# Editing a nanobody against succinate dehydrogenase assembly factor 2

The starting design was a 117-residue nanobody set against a largely helical surface of mitochondrial succinate dehydrogenase assembly factor 2 from Strongyloididae. All structures here were computed, so every effect on binding is a prediction, not a measurement.

Target sequence: MILLNTIKTIGASFSVVSKHNIYHTILKNAVSTDLKTKIIYKETDIQKQRARLYYQSKKRGILENDIIFGDFADEMLKSLSPKQLLEYDKIINGDTNEWDLFYYVTGRKEAPQEISKTSVFPIIKKFVSEKEGMNNCN

Starting nanobody: QVQLQESGGGLVQAGGSLRLSCKASGITVSDYQMTWYRQAPGKERELVALITNEGRILTVDSVKGRFTISRDNVQNTVYLEMNNLKPEDTAVYYCNAQSPDTDDEYWGQGTQVTVSS

Predicted starting complex, target first:
């Protein structure tokens, strides 16, 4: 459809202009579209996971975690890598109850290795630490 | 081919300052989450500071007020300005780049920082 619309627009103004130039433009856009299609497919899977994790971060089992993970999701989820998103998903949707999760991310209890060794866990902890520091200054 | 090249490490006395550089080629640093990690002998690699592709900065409490991460998009370089250095800051410092959109992750070779008392 985009290609057809491009031809219609060009064709309306372009019926007497070189068809070679039209084909060159179409071929360049086709190559760019292939790269974008690969990126769009990957981004769509990641975007669906981000959207789900966004809602799940704001709907925890305790108010403290609604705030902590909700704020983290608002500021950080769009910048996490696919690896970090998968790690985050496993942390917040795994076997850890909500109070232990709170204690882990606030540094009040040491997290098990499967959580503490992830690349995302230090990011969560530092985000939470900065927010606690800001709140305590009031 | 993607490369991250750290520089600026060295030997410095306690209370001194260093500025680490991570020059990138093959990627644009403003498209990536750029992170400084460090690893002291016998310890696990730990996060020091990061700057997201959108410019959000996080720094760990142990270096709060002493270290500053920044990004120069013209030079395609990320910096770690380290002030009031302490012997416990002695480590190999690594630059890391992670894409928010792909599985791409890149590491530099590391630069040694040694703080003597």
């Amino acid at each position: 459809m985009i290609l057809l619309n491009t031809i219609k627009t060009i064709g309306a103004s372009f019926s007497v202009v070189s068809k070679h130039n039209i084909y060159h433009t179409i071929l360049k856009n086709a190559v760019s579209t292939d790269l974008k299609t690969k990126i769009i497919y990957k981004e769509t899977d990641i975007q669906k996971q981000r959207a789900r994790l966004y809602y799940q971060s704001k709907k925890r089992g305790i108010l403290e975690n609604d705030i902590i993970f909700g704020d983290f999701a608002d500021e950080m989820l769009k910048s996490l890598s696919p690896k970090q998103l998968l790690e985050y998903d496993k942390i917040i949707n795994g076997d850890t109850n909500e109070w232990d999760l709170f204690y882990y991310v606030t540094g009040r209890k040491e997290a098990p290795q499967e959580i503490s060794k992830t690349s995302v866990f230090p990011i969560i902890k530092k985000f939470v630490s900065e927010k606690e520091g800001m709140n305590n200054c009031n | 081919q993607v490369q991250l090249q750290e520089s600026g490490g060295g030997l410095v006395q306690a209370g001194g300052s260093l500025r680490l550089s991570c020059k990138a080629s093959g990627i644009t640093v403003s498209d990536y989450q750029m992170t400084w990690y460090r690893q002291a002998p016998g310890k696990e690699r730990e996060l020091v500071a990061l700057i997201t592709n959108e410019g959000r900065i996080l720094t760990v409490d142990s270096v709060k007020g002493r270290f500053t991460i920044s990004r120069d998009n013209v030079q395609n370089t990320v910096y770690l300005e380290m002030n009031n250095l302490k012997p416990e800051d002695t480590a190999v410092y690594y630059c890391n780049a992670q894409s928010p959109d792909t599985d791409d992750e890149y590491w530099g070779q590391g630069t040694q920082v040694t703080v003597s008392s």

Numbering runs sequentially along each chain, without an antibody scheme. The nanobody's second binding loop, CDR2, supplied much of the interface: T52 and L58 lay against target M76, and R56 paired with nearby acidic side chains. Binder Q33 in CDR1 reached target S79 and Q84, while CDR3 met target K42, R50, S79, S81 and K83. This design was the first lead, and each trial edited the current lead, the best nanobody so far.

## Trial 1: R56→Y and L58→R

Binder R56 formed salt bridges with target E75 and E130, and binder L58 rested on target M76 and F127. With R56→Y and L58→R, the nanobody was predicted to bind far more loosely than the current lead. No reliable placement emerged. Removing a matched charge and putting a new one on a nonpolar patch could each have hurt.

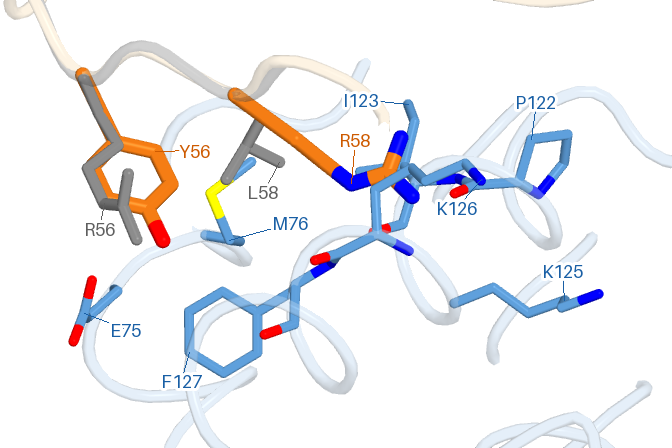
R56→Y and L58→R are overlaid on the earlier pose, with old side chains gray, new ones orange, and target E75, M76, P122, I123, K125, K126 and F127 blue. These views use one predicted model apiece and draw its polar contacts as dashes; the text goes by what most predictions agree on, which may be fewer bonds.

## Trial 2: R56→P and I57→T

These edits replaced the binder's salt-bridging R56 and its neighbor I57, which only grazed target E130. The edited form performed far worse than the current lead in the prediction, and its position was uncertain. Proline carries no charge and restricts the backbone, although its effect could not be separated from that of I57→T.

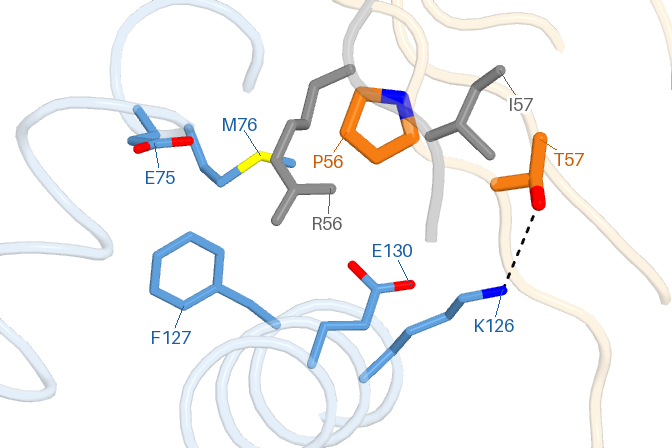
R56→P and I57→T appear with target E75, M76, K126, F127 and E130.

## Trial 3: Q33→V and R56→G

Binder Q33 hydrogen-bonded to target Q84 and the backbone of target S79, while binder R56 held its glutamate partners. For Q33→V with R56→G, predicted binding was much lower. The model settled on no clear arrangement. Neither replacement has a polar side chain, so either loss may have been responsible.

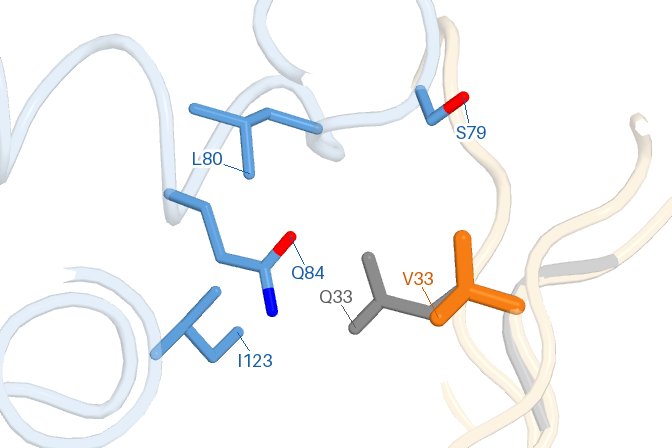
Q33→V is overlaid on the earlier pose beside target S79, L80, Q84 and I123.

## Trial 4: Q33→P and T102→L

The binder's hydrogen-bonding Q33 changed along with T102, which brushed target P82. These edits gave a much looser predicted hold on the target, with no dependable structure. Proline cannot reproduce glutamine's hydrogen bonds, making it the likelier cause, though the leucine was not tested alone.

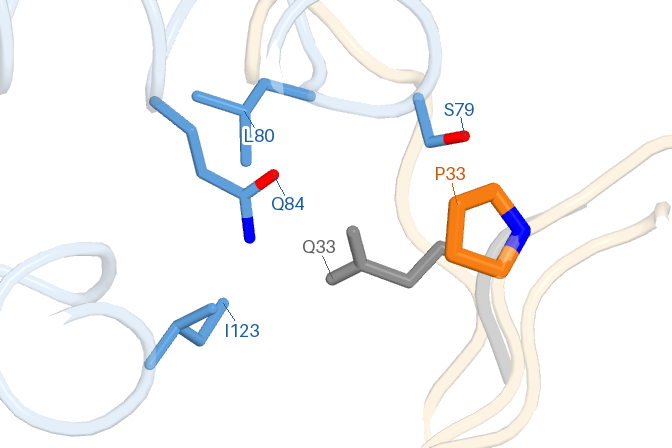
Q33→P is laid onto the earlier pose near target S79, L80, Q84 and I123.

## Trial 5: T52→N

Binder T52 nestled against target M76 and S79. Against the target, the T52→N form was predicted to perform far worse than the current lead. Its contacts could not be established, but this lone edit showed that the position mattered. Asparagine is more polar and lacks threonine's methyl group, which probably made it a poor neighbor for methionine.

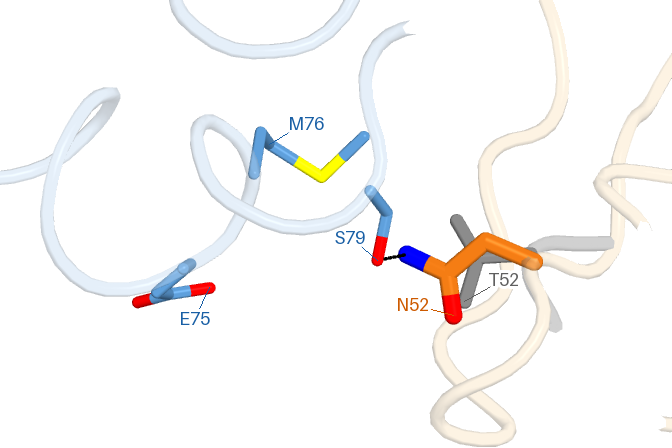
T52→N is shown with target E75, M76 and S79.

## Trial 6: T59→D and D101→L

Binder T59 made a backbone hydrogen bond to target E130, and binder D101 lay at the fringe of target I46 and P82. For T59→D with D101→L, computed binding was higher, and both edits entered the current lead.

The backbone bond from binder D59 now went to target K126, while binder L101 kept the same faint contacts. Aspartate may have suited the nearby lysine's charge, or leucine may have suited its nonpolar surroundings. Neither edit could take the credit alone.

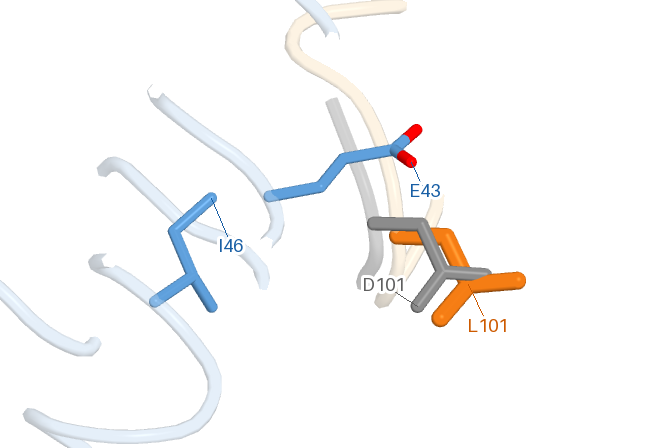
D101→L is shown with target E43 and I46.

## Trial 7: Q33→R and D59→T

Binder Q33, bonded to target S79 and Q84, became arginine, and binder D59, bonded to target K126, returned to threonine. This nanobody was expected to bind far more loosely than the current lead. It could not be placed with confidence. Arginine may have been too long for glutamine's site, and the reversion may have added a cost.

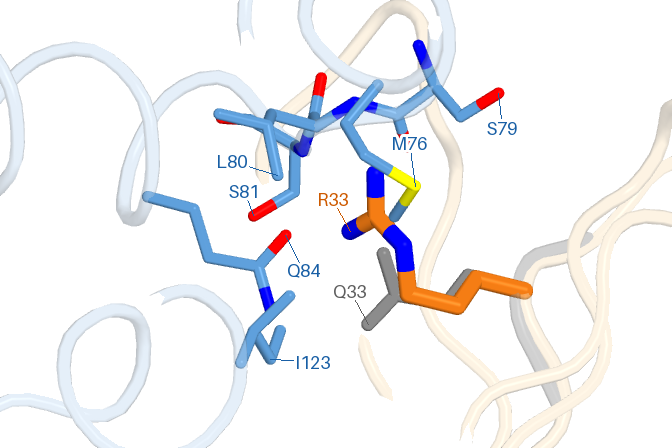
Q33→R is overlaid on the earlier pose among target M76, S79, L80, S81, Q84 and I123.

## Trial 8: Q98→V

Binder Q98 leaned on target S81 and hydrogen-bonded to it. The Q98→V form performed better than the current lead in the model and replaced it.

Valine stayed against target S81 without the hydrogen bond. An exposed hydrogen bond competes with water and can be worth little, so a compact side chain with less freedom to lose may have fitted at lower cost.

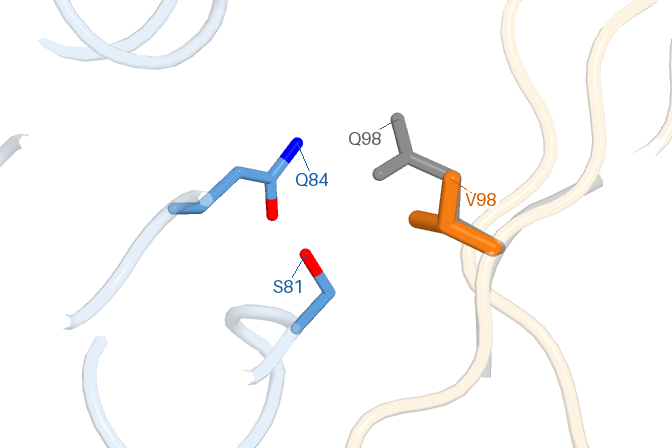
Q98→V appears beside target S81 and Q84.

## Trial 9: V98→S and S99→N

Binder V98 sat against target S81, and binder S99 skimmed target S81 and P82. For V98→S with S99→N, predicted binding fell sharply.

Binder S98 hardly reached target S81, and binder N99 remained peripheral. Elsewhere, binder T52 lost its packing with target M76, and binder L58 traded target F127 for K126, which also gained a salt bridge to binder D59. The new contacts apparently did not repay the lost packing.

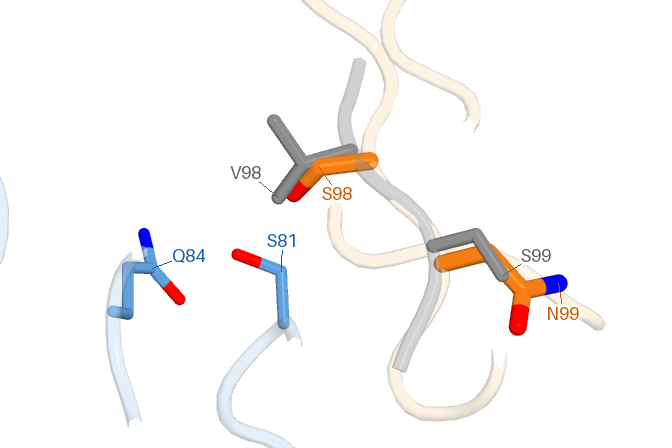
V98→S and S99→N appear with target S81 and Q84.

## Trial 10: D59→K and P100→G

Binder D59 now only brushed target K126. Binder P100 rested on target S79 and made a backbone hydrogen bond to target R50. With D59→K and P100→G, modeled binding was far looser.

Binder G100 kept the backbone bond but lost the packing, binder K59 grazed target K126 and E130, and binder N53 lost its hydrogen bond to target S79. Glycine may have slackened the loop, though the charge reversal could also have contributed.

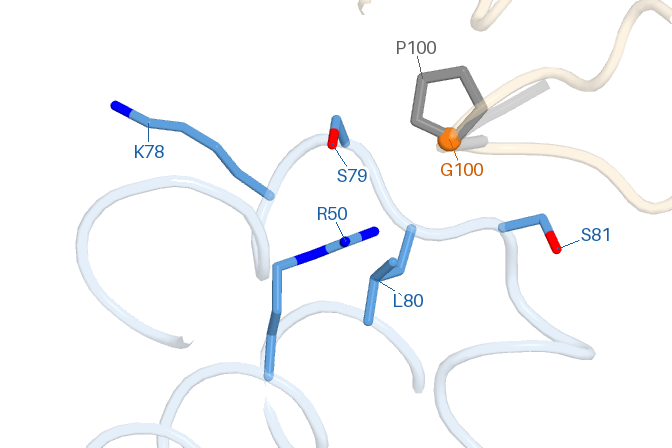
P100→G is shown with target R50, K78, S79, L80 and S81.

## Trial 11: N53→D and T102→N

Binder N53 hydrogen-bonded to target S79, while binder T102 scarcely met target P82. The form carrying N53→D and T102→N was predicted to outperform the current lead, and both edits were kept.

Each new residue made the same contacts as its predecessor, leaving the gain unexplained. Aspartate may have accepted a stronger hydrogen bond from the serine, but neither edit was isolated.

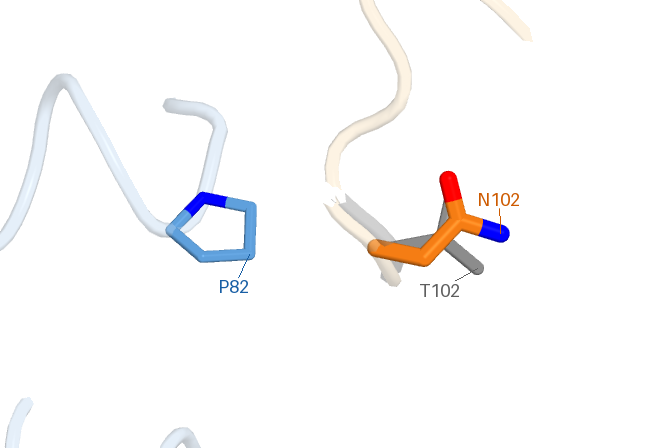
T102→N is shown beside target P82.

## Trial 12: Q33→F and L50→F

Phenylalanine replaced both binder Q33, the partner of target S79 and Q84, and binder L50, which lay against target I123. For this pair, expected binding was much lower, and no trustworthy arrangement was found. The rings may have crowded the interface, besides removing glutamine's polar group.

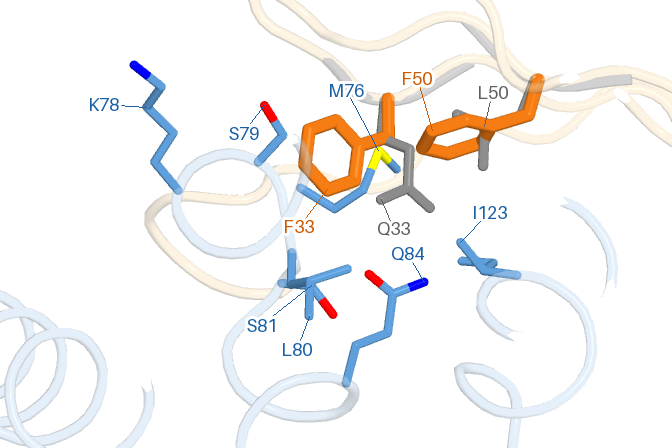
Q33→F and L50→F are overlaid on the earlier pose with target M76, K78, S79, L80, S81, Q84 and I123.

## Trial 13: D53→R and V98→L

Binder D53 hydrogen-bonded to target S79, and binder V98 pressed against target S81. With D53→R and V98→L, the nanobody was predicted to bind much more weakly. Its placement was unresolved. Both edits added bulk, and one put positive charge near target K78, so crowding or repulsion was plausible.

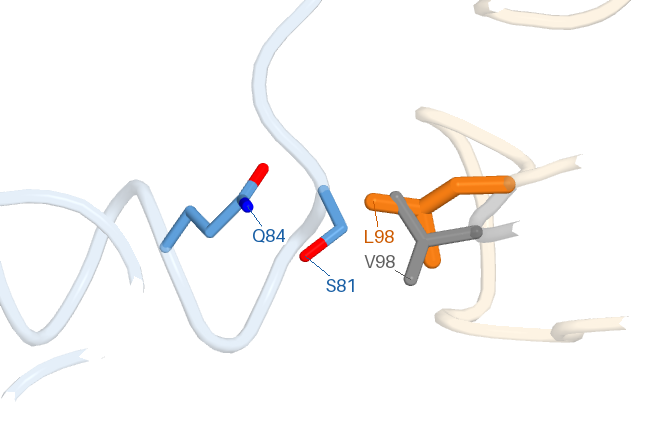
V98→L appears with target S81 and Q84.

## Trial 14: L58→T

In the current lead, binder L58 lay across target M76, K126 and F127. The L58→T form fared far worse in the prediction and yielded no reliable contacts. Shorter and more polar than leucine, threonine probably could not cover this largely nonpolar patch.

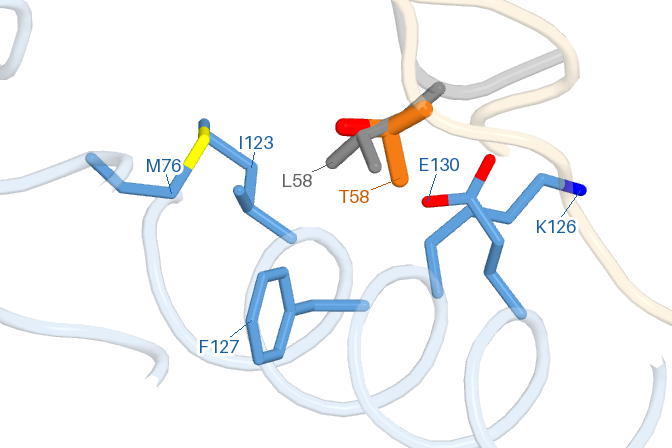
L58→T is laid onto the earlier pose near target M76, I123, K126, F127 and E130.

## Trial 15: L50→Y and D103→Y

Binder L50 rested on target I123, and binder D103 formed a salt bridge with target K42. For L50→Y with D103→Y, computed binding was far lower, and the complex was poorly defined. Excess bulk at position 50, the missing charge at 103, or both could explain the drop.

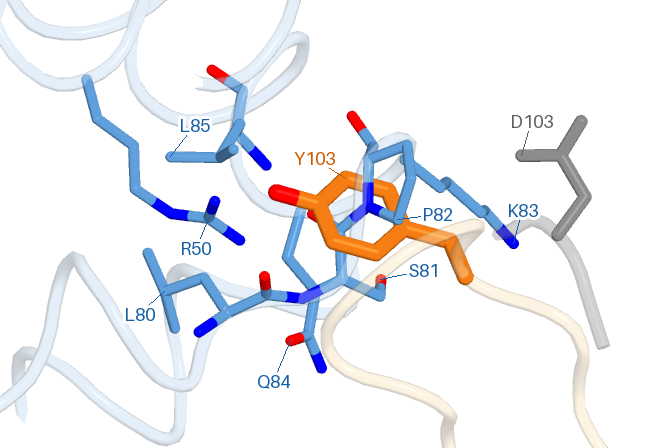
D103→Y is overlaid on the earlier pose with target R50, L80, S81, P82, K83, Q84 and L85.

## Trial 16: P100→T

Binder P100 sat against target S79, with its backbone bonded to target R50. With P100→T, the nanobody was modeled as binding far more loosely.

Threonine preserved these contacts, so they did not explain the result. Farther away, binder V48 lost a backbone hydrogen bond to target K126. As the glycine variant also suggested, proline's rigidity may have helped to seat the whole nanobody.

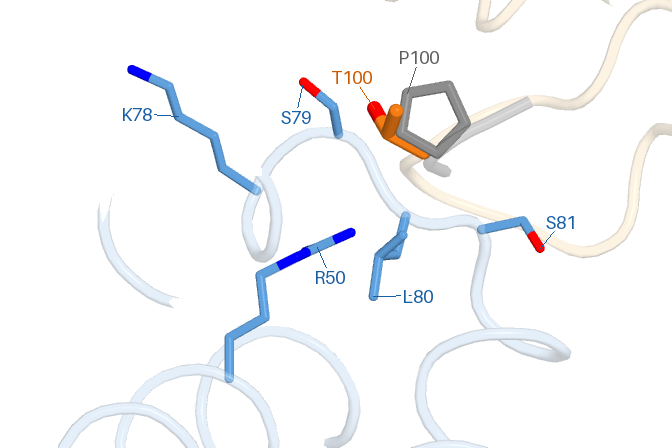
P100→T is shown with target R50, K78, S79, L80 and S81.

## Trial 17: Q33→E and L58→F

Binder Q33 bonded to target S79 and Q84, and binder L58 covered target M76, K126 and F127. The form with Q33→E and L58→F was predicted to perform far below the current lead, with no convincing fit. Glutamate resembles glutamine in shape but normally cannot donate a side-chain hydrogen bond, and phenylalanine may have been too bulky for leucine's site.

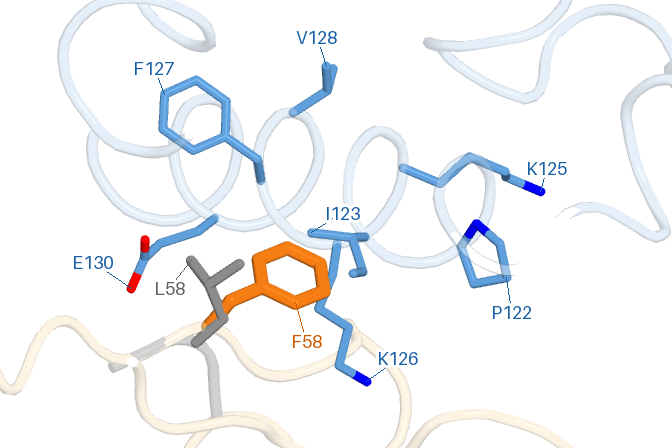
L58→F is overlaid on the earlier pose among target P122, I123, K125, K126, F127, V128 and E130.

## Trial 18: N102→D

Binder N102 made only glancing contact with target P82. For N102→D, predicted binding was about steady, and the current lead kept its asparagine. Aspartate just brushed target S81 and P82, probably too far toward the edge for its charge to matter.

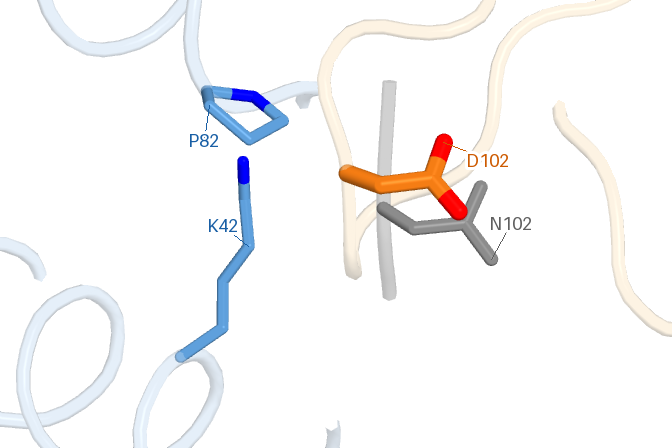
N102→D appears with target K42 and P82.

## The final design

The best design overall came from trial 11. It carried N53→D, T59→D, Q98→V, D101→L and T102→N, and was predicted to bind far better than the start.

Final nanobody: QVQLQESGGGLVQAGGSLRLSCKASGITVSDYQMTWYRQAPGKERELVALITDEGRILDVDSVKGRFTISRDNVQNTVYLEMNNLKPEDTAVYYCNAVSPLNDDEYWGQGTQVTVSS

Its interface was modeled with confidence and extended into the nanobody's framework. Binder L47 lay against target P122 and K126, and the backbones of binder V48 and V60 hydrogen-bonded to that lysine.

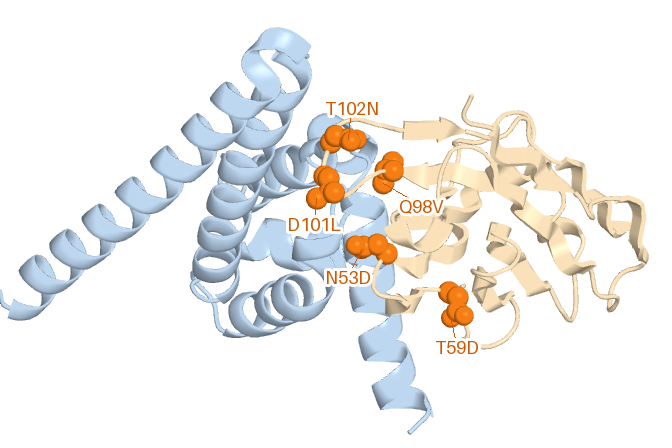
The final complex is shown with the target pale blue, the binder pale orange, and side chains that differ from the start as orange spheres.

## What this target wants from a binder

The predictions favored closely fitted side chains of modest size. Single edits gave the clearest support to binder T52 against target M76 and S79, binder L58 across target M76, K126 and F127, a compact binder V98 on target S81, and a rigid binder P100 beside target R50 and S79.

Paired edits gave less direct support to the rest. The favored designs kept a glutamine at binder position 33 for target S79 and Q84, a leucine at 50 for target I123, an arginine at 56 for target E75 and E130, and an aspartate at 103 for target K42. Binder position 53 suited a short hydrogen-bonding partner for target S79, while the more peripheral positions 59, 101 and 102 left room for change.

The predictions argued against asparagine at binder position 52, threonine at 58, and giving up the proline at 100. They also disfavored every combination that replaced binder Q33 or R56, or put an aromatic ring at 50 or 58.